# Reshaping a minibinder against a Mut7-C RNAse domain protein

The target is a bacterial Mut7-C RNAse domain-containing protein.

Target sequence: MKFVVDFMCGRLARWMRILGYDTLYMRDTDRGKLIEVARKEGRIIITRDTHLPGTPGVKVFLLSSEFIREQLKEIRKNFPPAEMLTRCSLCNTPLEKVPKEKAKGNVPEYTYLTHDEFYYCPVCKKFYWEGTHCEFMREFLREVDSA

Starting binder sequence: DEDYEEIERLARRGDLSGLESFMREVFAKMLSNEDEEYSFSEEDYYLDFIEFPLSSQGKKKEAKELKRRLMESIFEIADELDRERRRRRRRRRR

A model of the two together, with the target as the first chain:
Amino acid sequence: MKFVVDFMCGRLARWMRILGYDTLYMRDTDRGKLIEVARKEGRIIITRDTHLPGTPGVKVFLLSSEFIREQLKEIRKNFPPAEMLTRCSLCNTPLEKVPKEKAKGNVPEYTYLTHDEFYYCPVCKKFYWEGTHCEFMREFLREVDSA
Amino acid sequence: DEDYEEIERLARRGDLSGLESFMREVFAKMLSNEDEEYSFSEEDYYLDFIEFPLSSQGKKKEAKELKRRLMESIFEIADELDRERRRRRRRRRR
């Protein structure tokens, strides 16, 4: 299941990638190009634009809230769960689990000493780990799932 | 990194109020920089760190609550920046 996020919701795209969703964000694009990409790649459009539902050949999910926290609840409730630490939050590239030794000297020393598993984006050249964001999001999702 | 050194200094002093205020400013600056995108792991670089010195001072519960409030702040800052982006876009269309 793949997504493309309206250019006005770019910050949501980052969080969806943290949750593990294949989520495209096209920063400087118009509505026509958004629709074209969604059709070509079979992506669900995530938007607050009330004119987009009903567009031929695309699936559209219309967000009710303008607030990111509530938008994330909407996503969690309406789509199958994904796996954290599988997508780069910056570029959507699938993350590679790497041997811990690869992270040495490339993450803060405290982080290296306190974590056993590291993930890597080969495009952005950035490391990821089960830190505060992931911890927070797991608690958030548990609360959403039990409501 | 001057921000990391200040965060470390505040955390080692156990200055929870000062730490919260300073880290909010750091995150607001990071999130508002539209030309340089930061991954969430870079925010965790700061967030993960503070628990250790605060726990060593018997302030583990306070550290966890502070981290939670800072995560809430990140959402609030992001919402505010999105609101500002929408206002700027409307002004440019005139």

All structures and binding effects described here are computed rather than measured.

## The binder's third and fourth helices

The first variant combines Glu42Leu in helix 3 with Asp79Phe in helix 4, and its predicted affinity is far lower than that of the starting design. Binder Glu42 forms a salt bridge with target Lys126, whereas leucine finds no lasting partner. Binder Asp79 lies against target Phe67 and hydrogen-bonds to the backbone of Ile68. Phenylalanine keeps the Phe67 contact but cannot make that bond. Either lost polar interaction could explain the drop, and the starting design remains the current lead.

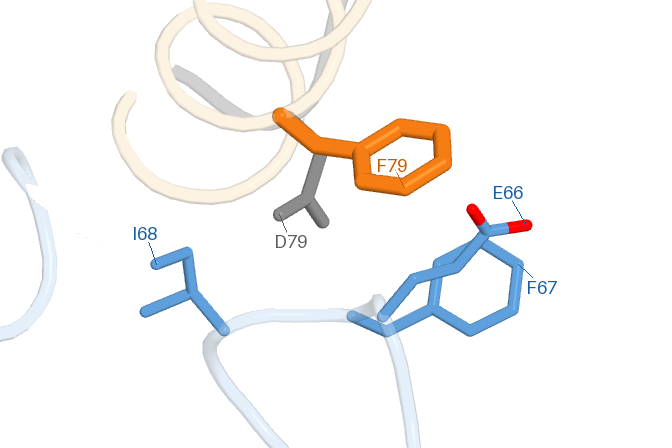
Asp79Phe beside target Glu66, Phe67 and Ile68, with the old side chain in gray, the new one in orange and target residues in blue. In every panel, a dashed line is a polar contact in that particular model; the description keeps to bonds found in a majority of the models.

With Phe75Met and Asp82Gln, both in helix 4, the modelled interface improves. Binder Phe75 sits among target Trp15, Ile68, Leu72 and Phe136. The more flexible methionine keeps Trp15 and Phe136 and exchanges the others for Arg69. At binder position 82, glutamine gives up a salt bridge to target Arg11, but it nestles against Met8, Cys9 and Arg11 and hydrogen-bonds to the backbone of Gly10, Arg11 and Leu12.

Those residues begin a target helix, where backbone groups often lack partners, so satisfying them may be worth more than the salt bridge. Neither change is tested alone, however. Both are carried forward in the current lead.

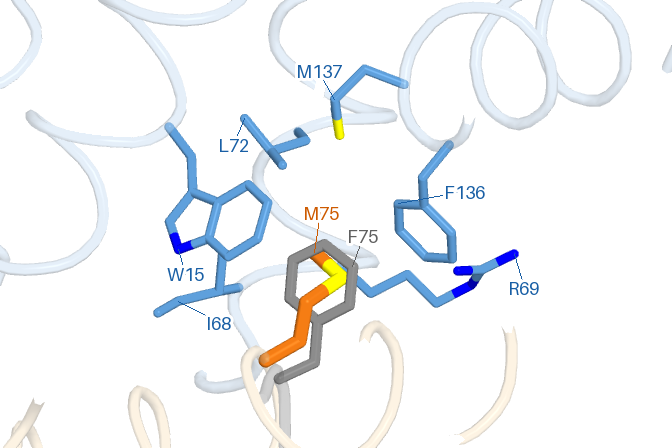
Phe75Met among target Trp15, Ile68, Arg69, Leu72 and Phe136.

Arg83Gln with Arg93Asn leaves predicted affinity about the same. Binder position 83, in helix 4, only grazes target Glu66 and Phe67 with either side chain, and position 93 in the tail has no stable contact before or after. Both seem peripheral, and neither change is kept.

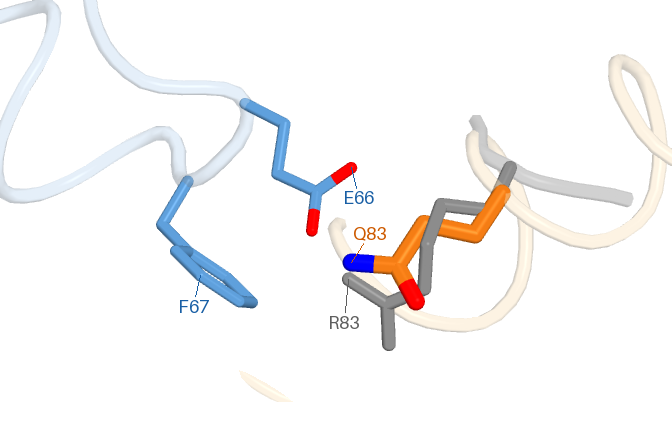
Arg83Gln near target Glu66 and Phe67.

Phe40Ser and Glu42Asp, at the start of helix 3, come out ahead in the prediction. Binder Phe40 touches target Ile18, Ser89, Tyr128, His133 and Cys134. The much smaller serine still reaches Ile18 and His133, and it hydrogen-bonds to Ser89 through both backbone and side chain. Binder Asp42 preserves the salt bridge to target Lys126, while nearby binder Ser39 gains a hydrogen bond to target Tyr128.

Removing the ring may let this end of the helix settle into a better polar fit, although the shorter acid could also contribute. Both changes join the current lead.

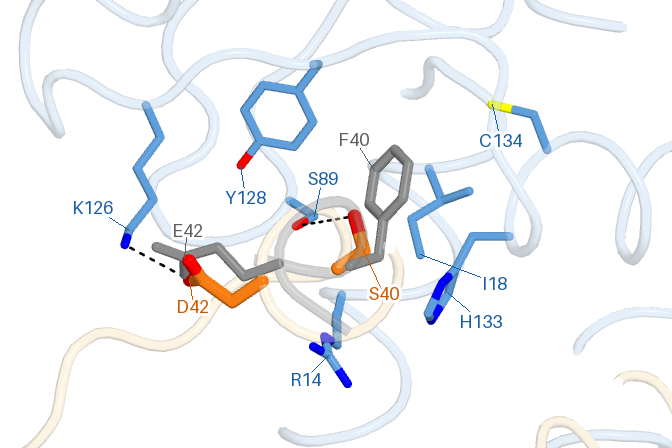
Phe40Ser and Glu42Asp with target Ile18, Ser89, Lys126, Tyr128 and His133.

## The middle of the interface and its rim

Asp44Ala in helix 3, paired with Ala78Arg in helix 4, is strongly disfavored by the calculation. The binder can no longer be placed reliably, so only the old contacts offer clues. Binder Asp44 fits against target Trp129, Gly131, Thr132 and His133, hydrogen-bonding to the backbone of Thr132 and His133 and to the histidine side chain. A carboxylate suits the start of a helix like this one, and alanine cannot replace its bonds. Binder Ala78 touches target Arg11, where an arginine could bring crowding and repulsion. Either change might be responsible, and both are dropped.

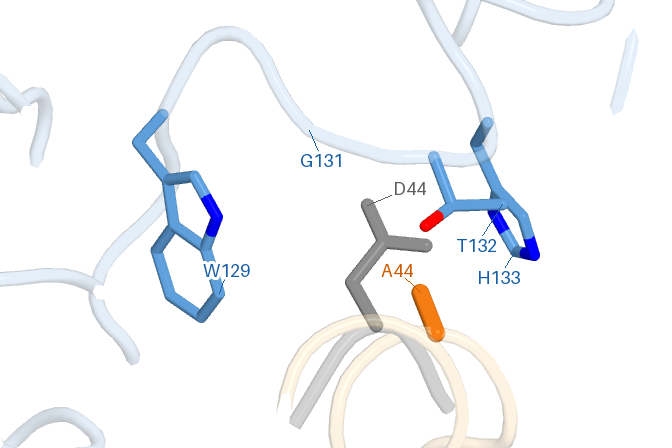
The site of Asp44Ala, with target Trp129, Gly131, Thr132 and His133.

For Phe52Lys with Arg93His, the calculation shows no clear preference. At binder position 52 in helix 3, lysine rests on target Tyr110 as phenylalanine does, perhaps using the hydrocarbon part of its chain in place of the ring. Binder His93 makes no lasting contact. The current lead stands.

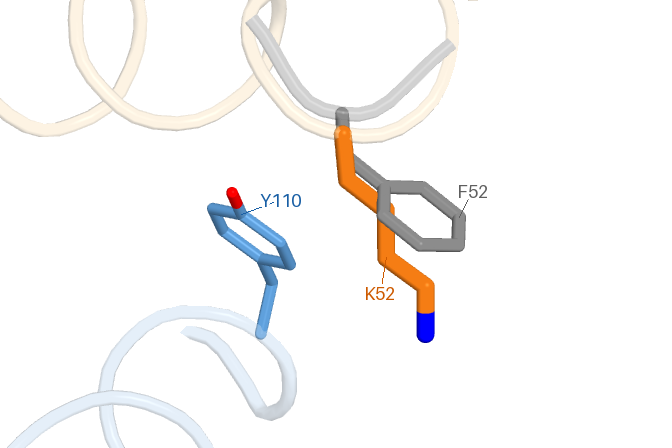
Phe52Lys beside target Tyr110.

Arg86Ile and Arg89His, near the end of helix 4, come out about level with the current lead. Binder Ile86 keeps the contact with target Met8 and removes a positive charge close to target Arg48. Binder His89 stays on target Phe7 but trades Met8 for Thr29. Relieving the repulsion brings no net gain in this pairing, possibly because water already screens those charges. Neither change is adopted.

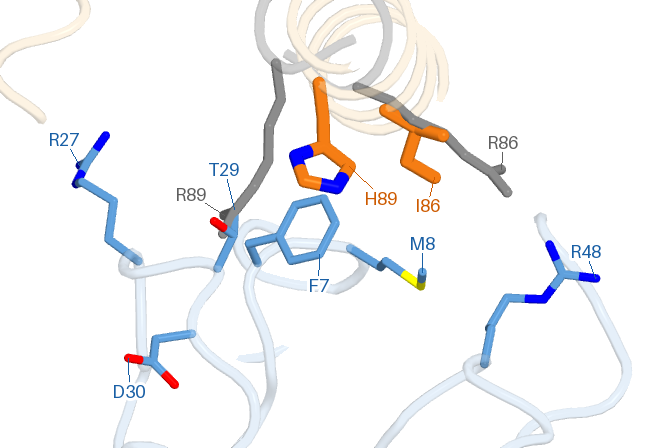
Arg86Ile and Arg89His with target Phe7, Met8, Thr29 and Arg48.

## Around target Arg11 and Trp129

Glu37Arg, in the loop before helix 3, comes with Ala78Asp, and predicted affinity is essentially unchanged. Binder Arg37 still touches target Leu90, and its backbone gains a hydrogen bond to Lys126. Binder Asp78 adds salt bridges to target Arg11 and Arg14 and a hydrogen bond to Trp15. Meanwhile, the backbone of binder Leu31 loses its bond to target Arg11. That loss, along with the cost of stripping water from a carboxylate, may offset the new interactions. The pair is not retained.

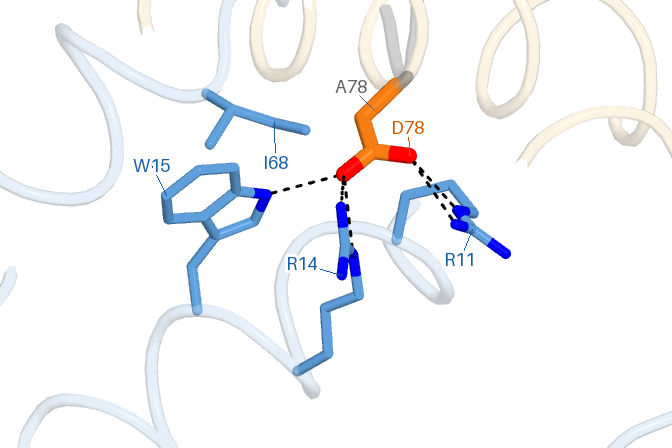
Ala78Asp with target Arg11, Arg14, Trp15 and Ile68.

When Ala78Asp is paired with Phe52Lys instead, the modelled interface again neither improves nor deteriorates. The aspartate makes the same new bonds, binder Leu31 again loses its bond, and binder Lys52 lies on target Tyr110. With different companions giving the same result, an acid at position 78 appears tolerated but offers no evident advantage. The current lead keeps Phe52 and Ala78.

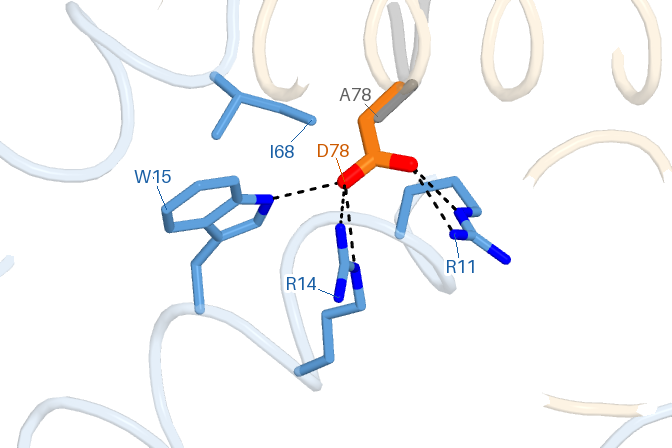
Ala78Asp in this variant, again beside target Arg11, Arg14 and Trp15.

Tyr45Ala and Phe52Lys, both in helix 3, roughly tie with the current lead in the prediction. Binder Ala45 keeps the tyrosine's contact with target Pro108 and also touches Trp129. Target Tyr110 meets binder Lys52 and now Phe49 as well, while binder Ser39 and Asp44 give up some hydrogen bonding. Neither replaced ring seems essential, perhaps because the helix can adjust, but the changes are not carried forward.

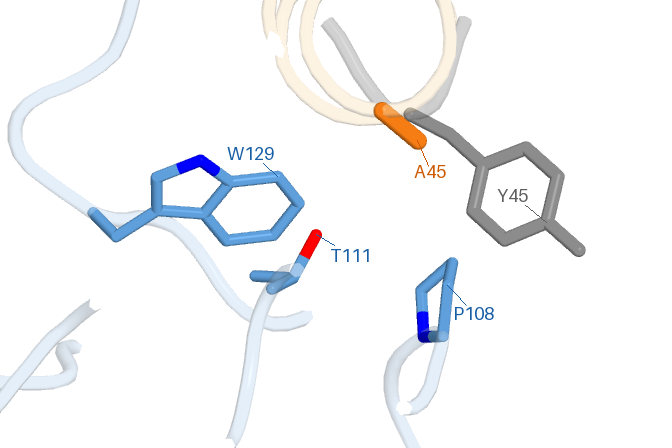
Tyr45Ala near target Pro108, Thr111 and Trp129.

Asp44Ser with Arg85Met gives lower predicted affinity. Binder Ser44 still touches target Trp129 and hydrogen-bonds to His133, but the bonds to the backbone of Thr132 and His133 disappear. In helix 4, binder Met85 stays against target Phe7, shedding both a hydrogen bond to Tyr25 and a like-charge approach to Arg11. The lost backbone bonds are a plausible cause, consistent with the earlier Asp44Ala variant, though position 44 is never changed alone. The current lead stays as it is.

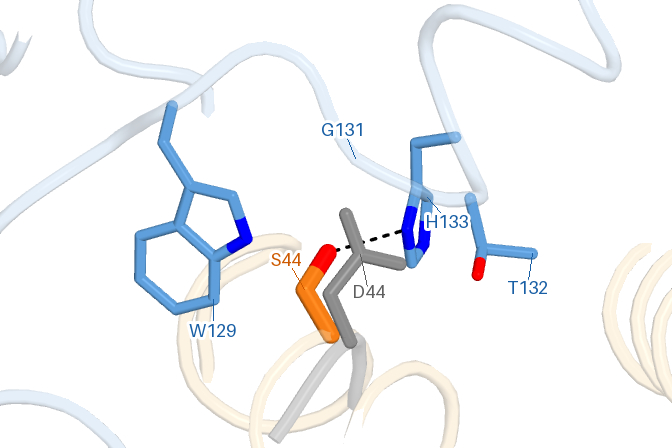
Asp44Ser with target Trp129, Gly131, Thr132 and His133.

## Along the binder helices and the loop before helix 3

Phe49Glu together with Phe52Lys makes little difference to predicted affinity. Binder Phe49, in helix 3, has no consistent target contact in the current lead, and glutamate there only brushes target Pro108. Binder Lys52 again preserves the contact with target Tyr110. A salt bridge appears between binder Arg86 and target Glu66 without evident benefit, and the variant is set aside.

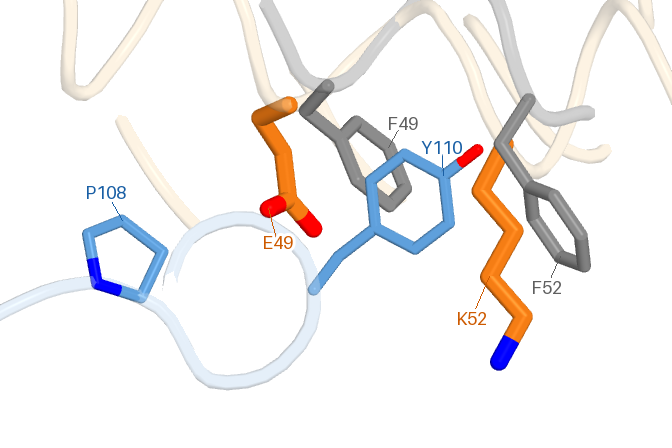
Phe49Glu and Phe52Lys near target Pro108 and Tyr110.

Asp79Asn and Arg85Asp are together neither favored nor disfavored by the calculation. Binder Asn79 retains the contacts with target Phe67 and Ile68, including the backbone hydrogen bond that phenylalanine could not make. This suggests that hydrogen bonding matters more than charge here. Binder Asp85 turns repulsion with target Arg11 into a salt bridge but gives up Phe7 and Tyr25, which may be an even trade. Neither change is kept.

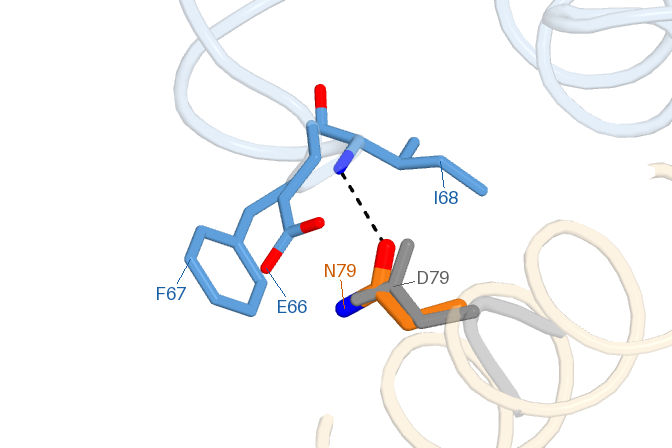
Asp79Asn beside target Glu66, Phe67 and Ile68.

With Glu43Gln and Arg85Gly, the modelled interface holds about steady. Binder Gln43, in helix 3, loses the salt bridge to target Arg14 but still lies against His133 and hydrogen-bonds to it. Glycine at binder position 85 has no stable target contact. Since removing that side chain is tolerated here, Asp44Ser becomes the likelier cause of the setback it shares with Arg85Met. The current lead is unchanged.

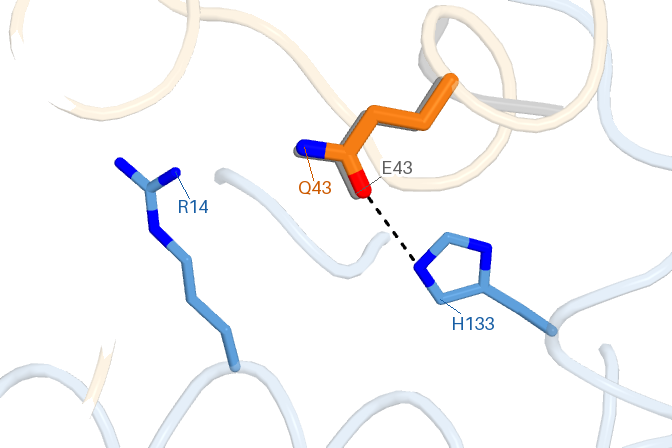
Glu43Gln with target Arg14 and His133.

Ser39Asn in the loop and Arg89Tyr in helix 4 come out behind in the prediction. Binder Asn39 keeps the serine's interactions with target Arg14, Lys126 and Tyr128 and adds packing against Tyr128. Binder Tyr89 holds on to target Phe7 but loses Met8. The earlier His89 variant also loses that contact without a penalty, so the contacts do not readily explain this result. Both changes are discarded.

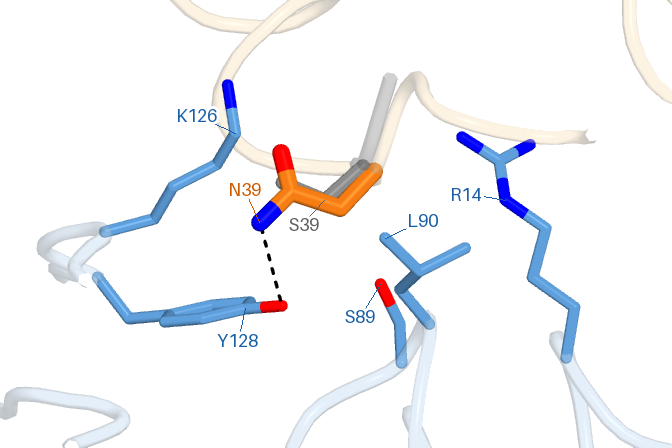
Ser39Asn among target Arg14, Ser89, Leu90, Lys126 and Tyr128.

## The whole interface

The best design overall carries Phe40Ser, Glu42Asp, Phe75Met and Asp82Gln. Its predicted affinity is higher than that of the starting design, and its interface is modelled with confidence.

Final binder sequence: DEDYEEIERLARRGDLSGLESFMREVFAKMLSNEDEEYSSSDEDYYLDFIEFPLSSQGKKKEAKELKRRLMESIMEIADELQRERRRRRRRRRR

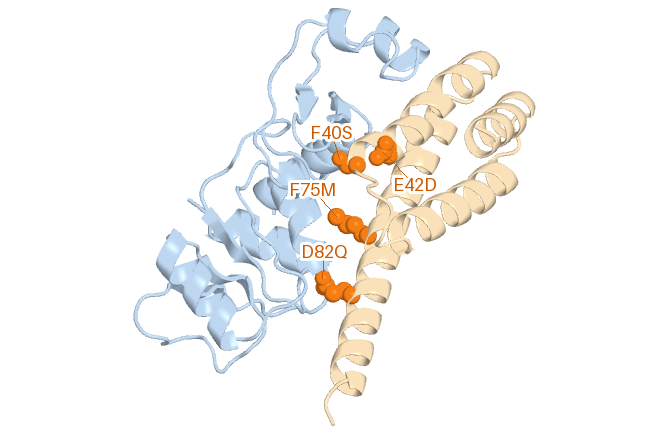
The final complex, with the target in pale blue, the binder in pale orange and the side chains that differ from the start as orange spheres.

The predictions favor polar side chains that hydrogen-bond to the target's backbone: binder Asp44 at target Thr132 and His133, binder Gln82 around target Gly10 and Arg11, and aspartate or asparagine at binder position 79 for target Ile68. Between these sites, binder Met71 and Met75 supply hydrophobic contact with target Trp15 and Phe136. At the start of helix 3, the favored combination is a small polar residue at position 40, bonding to target Ser89, and a short acid at position 42, facing target Lys126.

Because the changes come in pairs, advice on single positions is an inference. The predictions argue against shrinking binder Asp44, making positions 42 and 79 hydrophobic together, or combining Asn39 with Tyr89, and they cast suspicion on arginine at position 78. Binder positions 45, 49, 52, 83, 85, 86 and 93 appear more forgiving, while extra salt bridges to target Arg11 bring no clear predicted gain.